User: A lone tyrosine stands out in this site on interleukin-4, beyond a leucine-rich helix. What does a minibinder need here?

Target: MGLPAQLPVTLLCLLAGTAHFIQGRRGDIILPEVIKTLNILTERKTPCTKLMIADALAVPKNTTEREAVCRAATALRQFYLHHKVSWCFKEHGELGDLRLLRGLDRNLCSMAKLSNCPGKEARQTTLEDFLDRLKTAMQEKYSKRQS

Starting binder: SGEEAMKKFMIMLSRLVIKNLKIMIAMYKEDIKILSEGDKKGQEGNKKIKKKKRKKIKADRKLIKMLRKLIKKLS

Predicted structure:
Amino acid sequence: MGLPAQLPVTLLCLLAGTAHFIQGRRGDIILPEVIKTLNILTERKTPCTKLMIADALAVPKNTTEREAVCRAATALRQFYLHHKVSWCFKEHGELGDLRLLRGLDRNLCSMAKLSNCPGKEARQTTLEDFLDRLKTAMQEKYSKRQS
Amino acid sequence: SGEEAMKKFMIMLSRLVIKNLKIMIAMYKEDIKILSEGDKKGQEGNKKIKKKKRKKIKADRKLIKMLRKLIKKLS
């Protein structure tokens, strides 16, 4: 039984098309990594998530998404560099979570392409509430990219 | 022989396409996972997006099956 004469061409087109799709999707994996980190951190129920952080997500509606992300990263940095916070994570054997917070800071800065955006208002909230609200915002951003 | 070389080439191409399709399926599954972690506002829009991605997964799996049959025929 003979094989279709166009079969090698069809296979080459499929290979090229699938490779092109994969290359287009692998350009930026930072947002999925941010969401993965937030999922891990928000599913934990440790005493350290009750500690207070600057509520950098309570920004005016005219704040750009880029600036809001940068302010969130700055708030996280100020939080985990505080000696009380590092003591809490050490005492509860949660140094892995501290490393996740550092990685989250770096990834948020990379997304914003900015590294230092101090907030103008110093209202505070729990780390738990902050991370939940940040997770919701990042998931909404992801859904917009998918549509 | 030239026939044997062409068969080996088509088997190689088919295996490479299958490898890429598996990667694409994994990407669609990750997309669905992330979209399922969304909340209230996005659920109606996310539902349609997830359905479309599930259809793409089914189509890619069907193509993998067809390519495996082709490899068997060429072997």
């Amino acid at each position: 039984m003979g094989l279709p004469a166009q079969l090698p061409v069809t296979l080459l087109c499929l290979l090229a098309g699938t490779a092109h799709f994969i290359q287009g999707r692998r350009g930026d994996i930072i947002l999925p990594e941010v969401i993965k980190t937030l999922n891990i951190l928000t599913e934990r129920k440790t005493p350290c998530t009750k500690l207070m952080i600057a509520d950098a997500l309570a920004v005016p509606k005219n704040t750009t998404e880029r600036e809001a992300v940068c302010r969130a990263a700055t708030a996280l940095r100020q939080f985990y560099l505080h000696h009380k916070v590092s003591w809490c994570f050490k005492e509860h054997g949660e140094l892995g979570d501290l490393r996740l917070l550092r990685g989250l800071d770096r990834n948020l800065c990379s997304m914003a392409k900015l590294s230092n955006c101090p907030g103008k208002e110093a209202r505070q909230t729990t780390l738990e509430d902050f991370l939940d609200r940040l997770k919701t915002a990042m998931q909404e951003k992801y859904s917009k990219r998918q549509s | 022989s030239g026939e044997e070389a062409m068969k080996k080439f088509m088997i190689m191409l088919s295996r490479l396409v299958i490898k890429n399709l598996k990667i694409m399926i994994a990407m669609y599954k990750e997309d669905i996972k992330i979209l399922s972690e969304g909340d209230k506002k996005g659920q109606e829009g996310n539902k349609k997006i997830k359905k479309k991605k599930r259809k793409k997964i089914k189509a890619d799996r069907k193509l993998i099956k067809m390519l495996r049959k082709l490899i068997k025929k060429l072997s």

Model: All structures and outcomes here are computed predictions, not laboratory measurements. That tyrosine, target Tyr142, hydrogen-bonds to binder Asp31, which also forms a salt bridge with target Arg25. The binder has two helices, and the first lays hydrophobic side chains along the target from Leu7 to Ile22.

User: The first trial is Glu37Ile. Binder Glu37 hydrogen-bonds to target Asn39 and has a backbone hydrogen bond with Gln139. Does the mutation improve binding?

Model: Yes, predicted binding improves greatly, making this the running best. Isoleucine keeps the backbone bond and rests against target Ile35 and Asn39, while binder Ile34 gains contacts with target Lys36 and Gln139. Added hydrophobic packing probably helps in this setting.

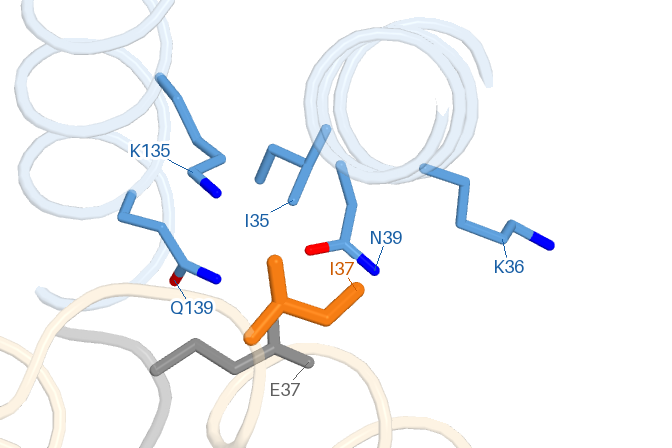
Glu37Ile, with the old side chain gray, the new one orange, and target residues including Ile35, Asn39 and Gln139 blue. Each close-up shows one of several predicted models, with close polar atoms joined by dashes; the text counts only contacts that most of the models share.

User: Ile37Glu + Lys53Phe replaces that isoleucine and binder Lys53, which hydrogen-bonds to target Gln146 and sits near the like-charged Arg25. Would this be a step backward?

Model: Yes, modelled binding worsens sharply. Binder Glu37 pairs with target Lys36, and Phe53 meets target Tyr142 and Gln146. Losing the isoleucine's packing and the lysine's hydrogen bond may outweigh these gains.

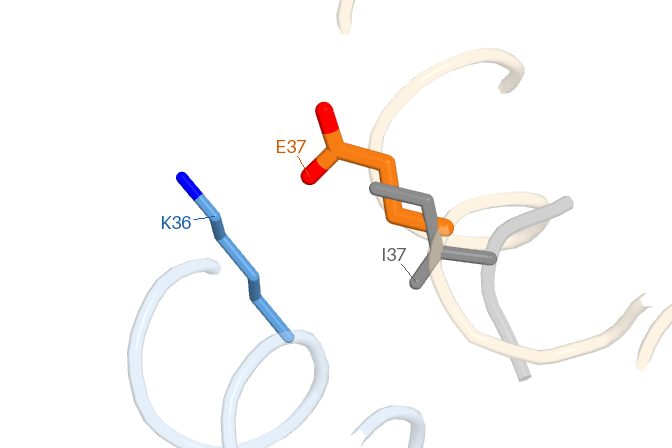
Ile37Glu beside target Lys36, with the old binder overlaid on the new pose.

User: Binder Val17 touches target Leu14 and Leu15, and Ile37 lies against target Ile35 and Asn39. With Val17Ile + Ile37Glu, would the binder hold on more firmly?

Model: No, it is predicted to hold far less firmly. Binder Ile17 additionally reaches target Leu11, and Glu37 hydrogen-bonds to target Asn39, but binder positions 34 and 37 lose their backbone bonds with target Gln139. The loss probably arises there, though neither mutation is tested alone in this trial.

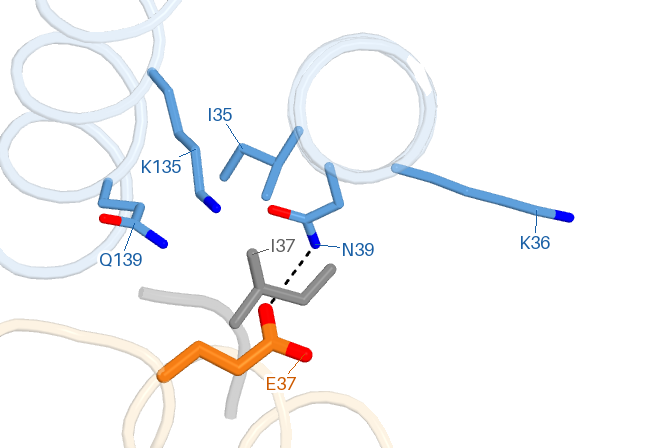
Ile37Glu among target Ile35, Lys36, Asn39 and Gln139.

User: Binder Gln43, in the loop, and Lys56, in the second helix, make no lasting target contact. Is binding preserved, improved or reduced following Gln43Asp + Lys56Asn?

Model: Improved, in the prediction, so both join Ile37 in the running best. Neither new side chain consistently touches the target, so the contacts do not explain the gain.

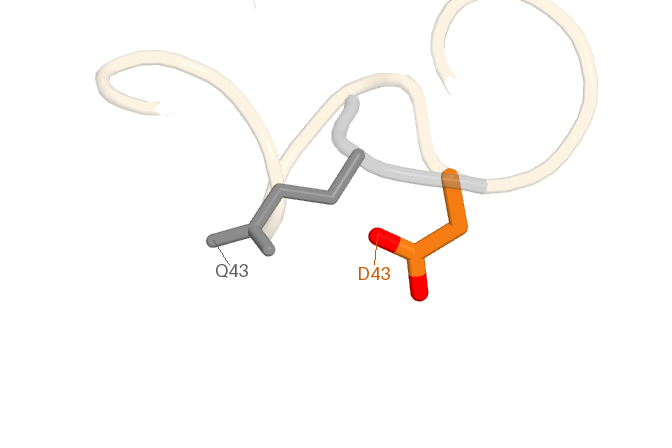
Gln43Asp, with the old binder overlaid on the new pose and no target residue near enough to draw.

User: Predict the effect of Val17Ile + Ile37Glu + Asn46Thr + Lys53Asn on complex formation. On the target, the valine touches Leu14 and Leu15, the isoleucine Ile35, Asn39 and Gln139, the asparagine Ser143, and the lysine Gln146.

Model: Complex formation is predicted to be favored, and all four enter the running best. Binder Ile17 adds target Leu11, and Glu37 forms a salt bridge with target Lys36. Binder Thr46 hydrogen-bonds to target Asn39 and Gln139, and Asn53 to target Tyr142 and Gln146.

The first two mutations fared badly together earlier, so the new hydrogen bonds and the removal of a positive charge near target Arg25 may compensate. The background has also changed, however, and no single mutation can take the credit.

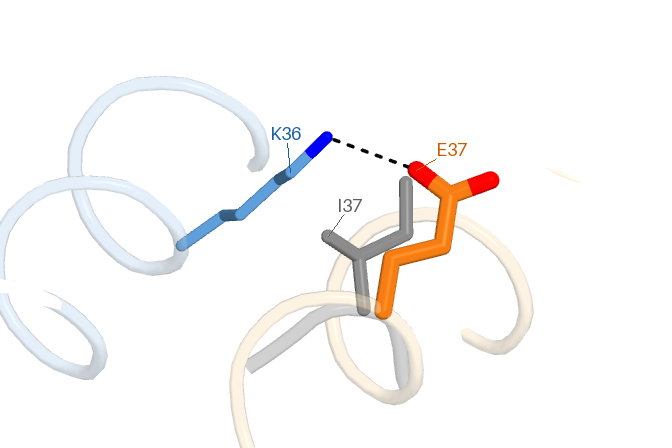
Ile37Glu beside target Lys36, with the old binder overlaid on the new pose.

User: Binder Lys7, early in the first helix, has no regular target partner. Does Lys7Met reduce affinity?

Model: Yes, predicted affinity falls steeply, and the binder can no longer be placed reliably. The contacts offer no explanation.

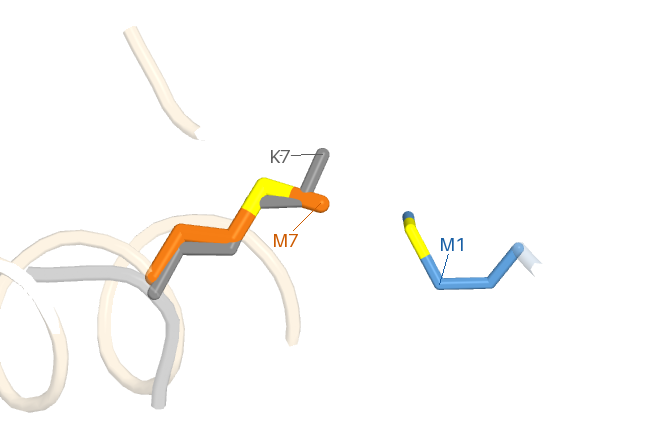
Lys7Met near target Met1, with the variant overlaid on the earlier pose.

User: Binder Ile49, in the second helix, rests on target Gln139 and Tyr142 and has a backbone hydrogen bond with Gln146. Does Ile49Val improve binding?

Model: No, computed binding is much worse. Valine still touches target Gln139 and Tyr142, but binder positions 49 and 53 lose their hydrogen bonds to target Gln146. Isoleucine's extra carbon may hold the helices at a spacing that suits those bonds.

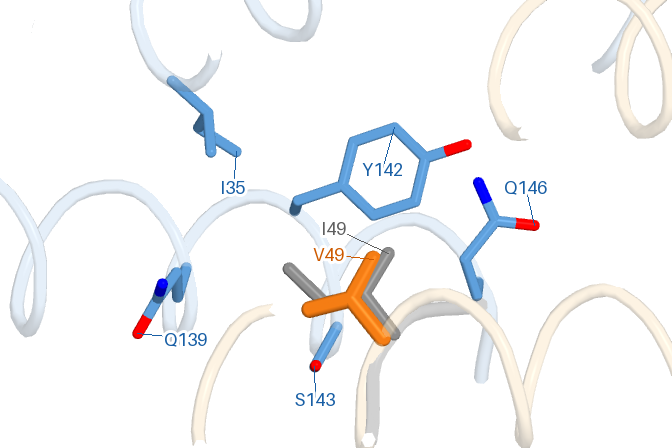
Ile49Val facing target Gln139, Tyr142 and Gln146.

User: Would Lys7Tyr + Lys41Tyr + Ile49Gln + Asn53Leu be a step backward? Binder Lys7 lacks a partner, loop residue Lys41 contacts target Glu43, and binder Ile49 and Asn53 both engage target Tyr142 and Gln146.

Model: Yes, a large one for predicted binding. The binder shifts: its Tyr7 meets target Leu3, Tyr41 grazes target Lys45, Gln49 lies against target Ser143, and Leu53 has no persistent contact. Losing the hold around target Tyr142 is a plausible cause.

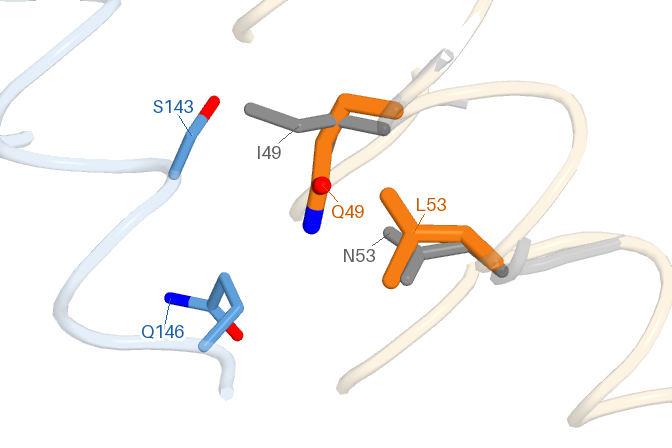
Ile49Gln + Asn53Leu near target Ser143 and Gln146, with the old binder overlaid on the new pose.

User: Binder Leu16 and Ile23 touch target Leu15 and Ile22, respectively, while binder Glu37 and Asp43 now form salt bridges with target Lys36 and Lys135. Would Leu16Ala + Ile23Met + Glu37Asp + Asp43Ala give a firmer hold?

Model: No, the expected hold is far weaker, with no dependable bound arrangement. Trimming a leucine, shortening one acid and removing another could cost both packing and charge pairing, but their shares cannot be separated.

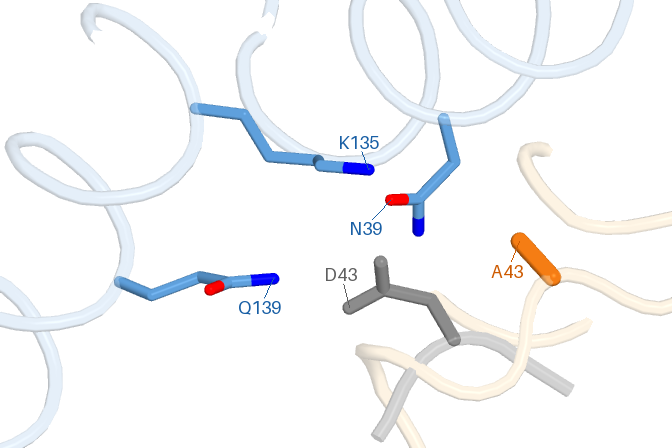
Asp43Ala near target Asn39, Lys135 and Gln139, overlaid on the earlier pose.

User: Binder Met27, in the first helix, lies against target Ile22 and Arg25. Is binding preserved, improved or reduced following Met27Tyr?

Model: Preserved, as modelled, and the running best keeps methionine. Tyrosine covers the same target residues, suggesting that either bulky side chain can serve.

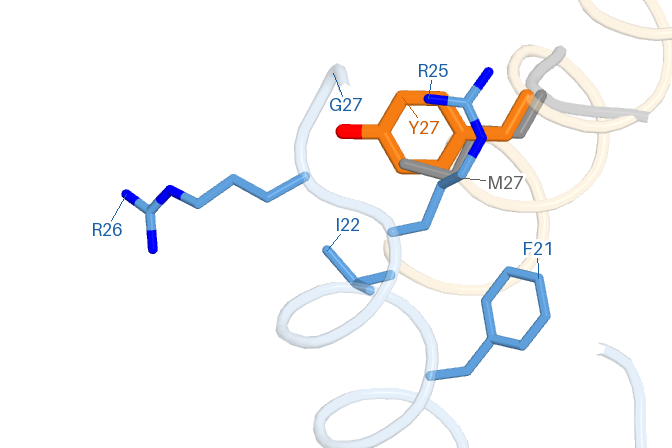
Met27Tyr beside target Phe21, Ile22 and Arg25.

User: Binder Met10 nestles among target Leu7, Pro8 and Leu11, and binder Leu74 touches target Leu3. How would Met10Leu + Leu74Arg affect complex formation?

Model: It is predicted to be strongly disfavored. Binder Leu10 trades target Leu7 for Leu3, Arg74 only brushes those two, and binder Met6 leaves target Pro8. A branched side chain may fit less well than flexible methionine, and a charge probably suits this oily patch poorly.

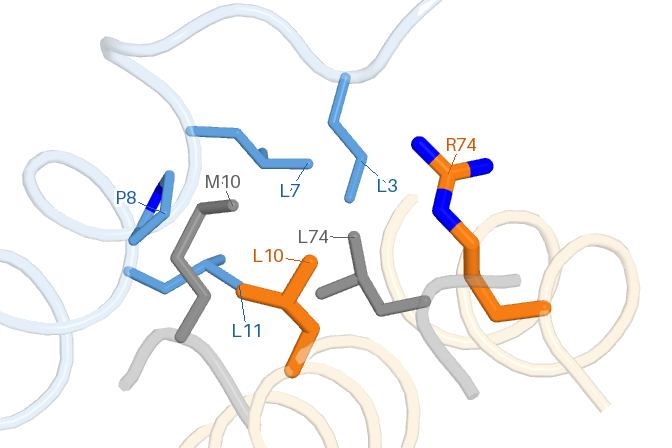
Met10Leu + Leu74Arg around target Leu3, Leu7, Pro8 and Leu11.

User: Asp39, in the binder's loop, just skims target Asn39. Does Asp39Leu reduce affinity?

Model: Yes, computed affinity drops greatly. Leucine makes only glancing contacts, while binder Asp31 and Leu35 lose touch with target Pro32. Aspartate may help shape the loop or complement the nearby target Lys135.

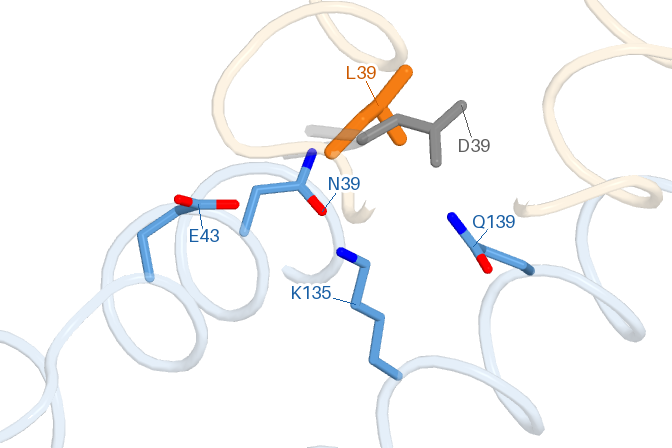
Asp39Leu near target Asn39, Glu43, Lys135 and Gln139, with the old binder overlaid on the new pose.

User: Binder Met10 contacts target Leu7, Pro8 and Leu11, and binder Leu13 contacts target Leu11 and Leu12. Does Met10Asp + Leu13Tyr improve binding?

Model: No, predicted binding is far worse, and no trustworthy placement emerges. Burying an acid among leucines is probably costly, and the larger tyrosine may add crowding.

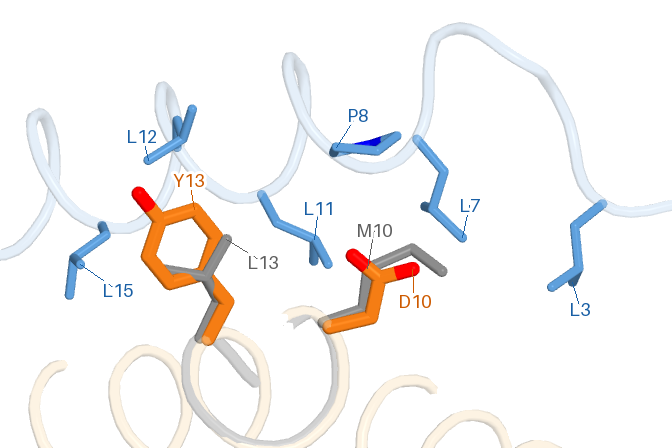
Met10Asp + Leu13Tyr near target Leu7, Pro8, Leu11 and Leu12, overlaid on the earlier pose.

User: Would Asp31Ala + Asp43Ser + Thr46Asn + Asn53Arg set the binder back? The aspartates pair with target Arg25 and Lys135, the threonine bonds to target Asn39 and Gln139, and the asparagine to target Tyr142 and Gln146.

Model: Yes, modelled binding suffers badly. The binder moves and both salt bridges vanish, though Ala31 still touches target Tyr142. Binder Asn46 bonds to target Ser143, and Arg53 bonds to target Gln146 but brings positive charge near target Arg25. Poorer charge matching is a likely contributor.

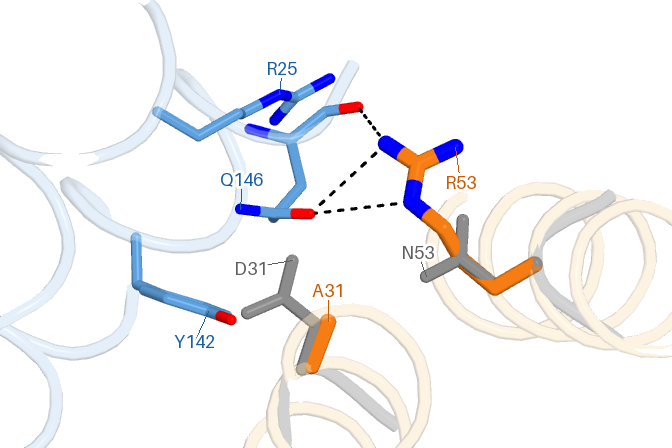
Asp31Ala + Asn53Arg near target Arg25, Tyr142 and Gln146, with the old binder overlaid on the new pose.

User: Binder Ile17 sits among target Leu11, Leu14 and Leu15. With Ile17Asn, would the binder hold on more firmly?

Model: No, far less firmly in the prediction, which leaves its position uncertain. Leucine side chains offer an amide no hydrogen bonds, so this spot probably needs a hydrophobic residue.

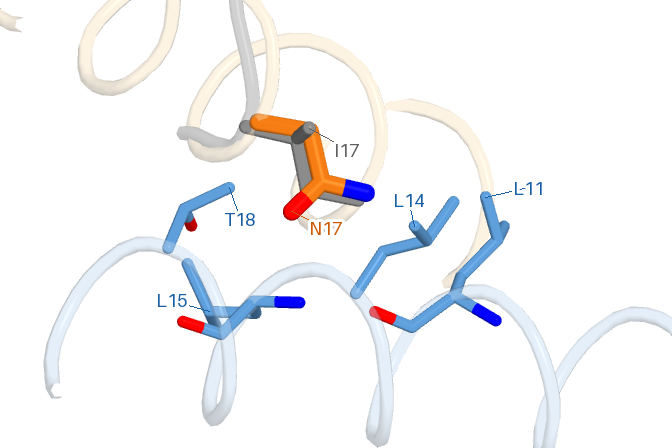
Ile17Asn among target Leu11, Leu14 and Leu15, overlaid on the earlier pose.

User: Binder Asp39 lightly touches target Asn39, as Leu63 in the binder's second helix does target Leu14. Is binding preserved, improved or reduced following Asp39Tyr + Leu63Ile?

Model: Greatly reduced, as computed. Tyrosine leans on target Asn39, the new isoleucine makes no lasting contact, and binder Ile49 and Lys52 lose contacts with target Gln146. Given Asp39Leu, losing the aspartate may matter, though Leu63Ile could contribute.

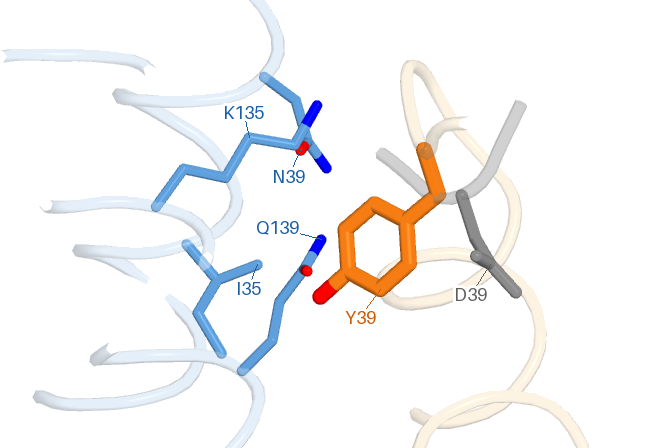
Asp39Tyr near target Asn39, Lys135 and Gln139, with the old binder overlaid on the new pose.

User: Which design is best overall?

Model: The fifth trial's design, which is confidently placed and predicted to bind far better than the start. It carries Val17Ile + Gln43Asp + Asn46Thr + Lys53Asn + Lys56Asn, with position 37 back at glutamate.

Final binder: SGEEAMKKFMIMLSRLIIKNLKIMIAMYKEDIKILSEGDKKGDEGTKKIKKKNRKNIKADRKLIKMLRKLIKKLS

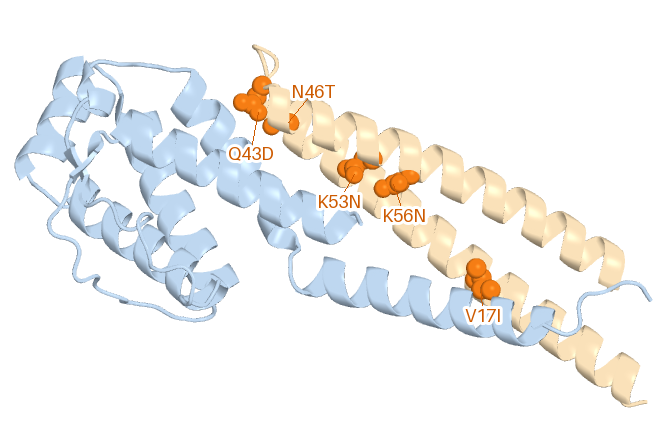
The final complex, with the target pale blue, the binder pale orange, and side chains that differ from the start as orange spheres.

User: What does this target want from a binder?

Model: The predictions favor a hydrophobic face against the target's leucine-rich stretch, supplied by binder Met10, Leu13, Leu16, Ile17 and Leu74. Farther along, binder position 27 accepts methionine or tyrosine.

Elsewhere they favor matched charges and short hydrogen-bonding side chains: binder Asp31 opposite target Arg25, Asp43 opposite target Lys135, Thr46 by target Asn39 and Gln139, and Asn53 by target Tyr142 and Gln146. These preferences are inferred from combined mutations, and the choice of isoleucine or glutamate at binder position 37 seems to depend on the surrounding sequence.

Single mutations argue for keeping binder Ile17 and Ile49, and also Lys7 and Asp39 despite their scant contacts. The predictions discourage polar or charged side chains among the target's leucines, positive charge near target Arg25, a shorter side chain at binder position 49, and bulky replacements for binder Asp39.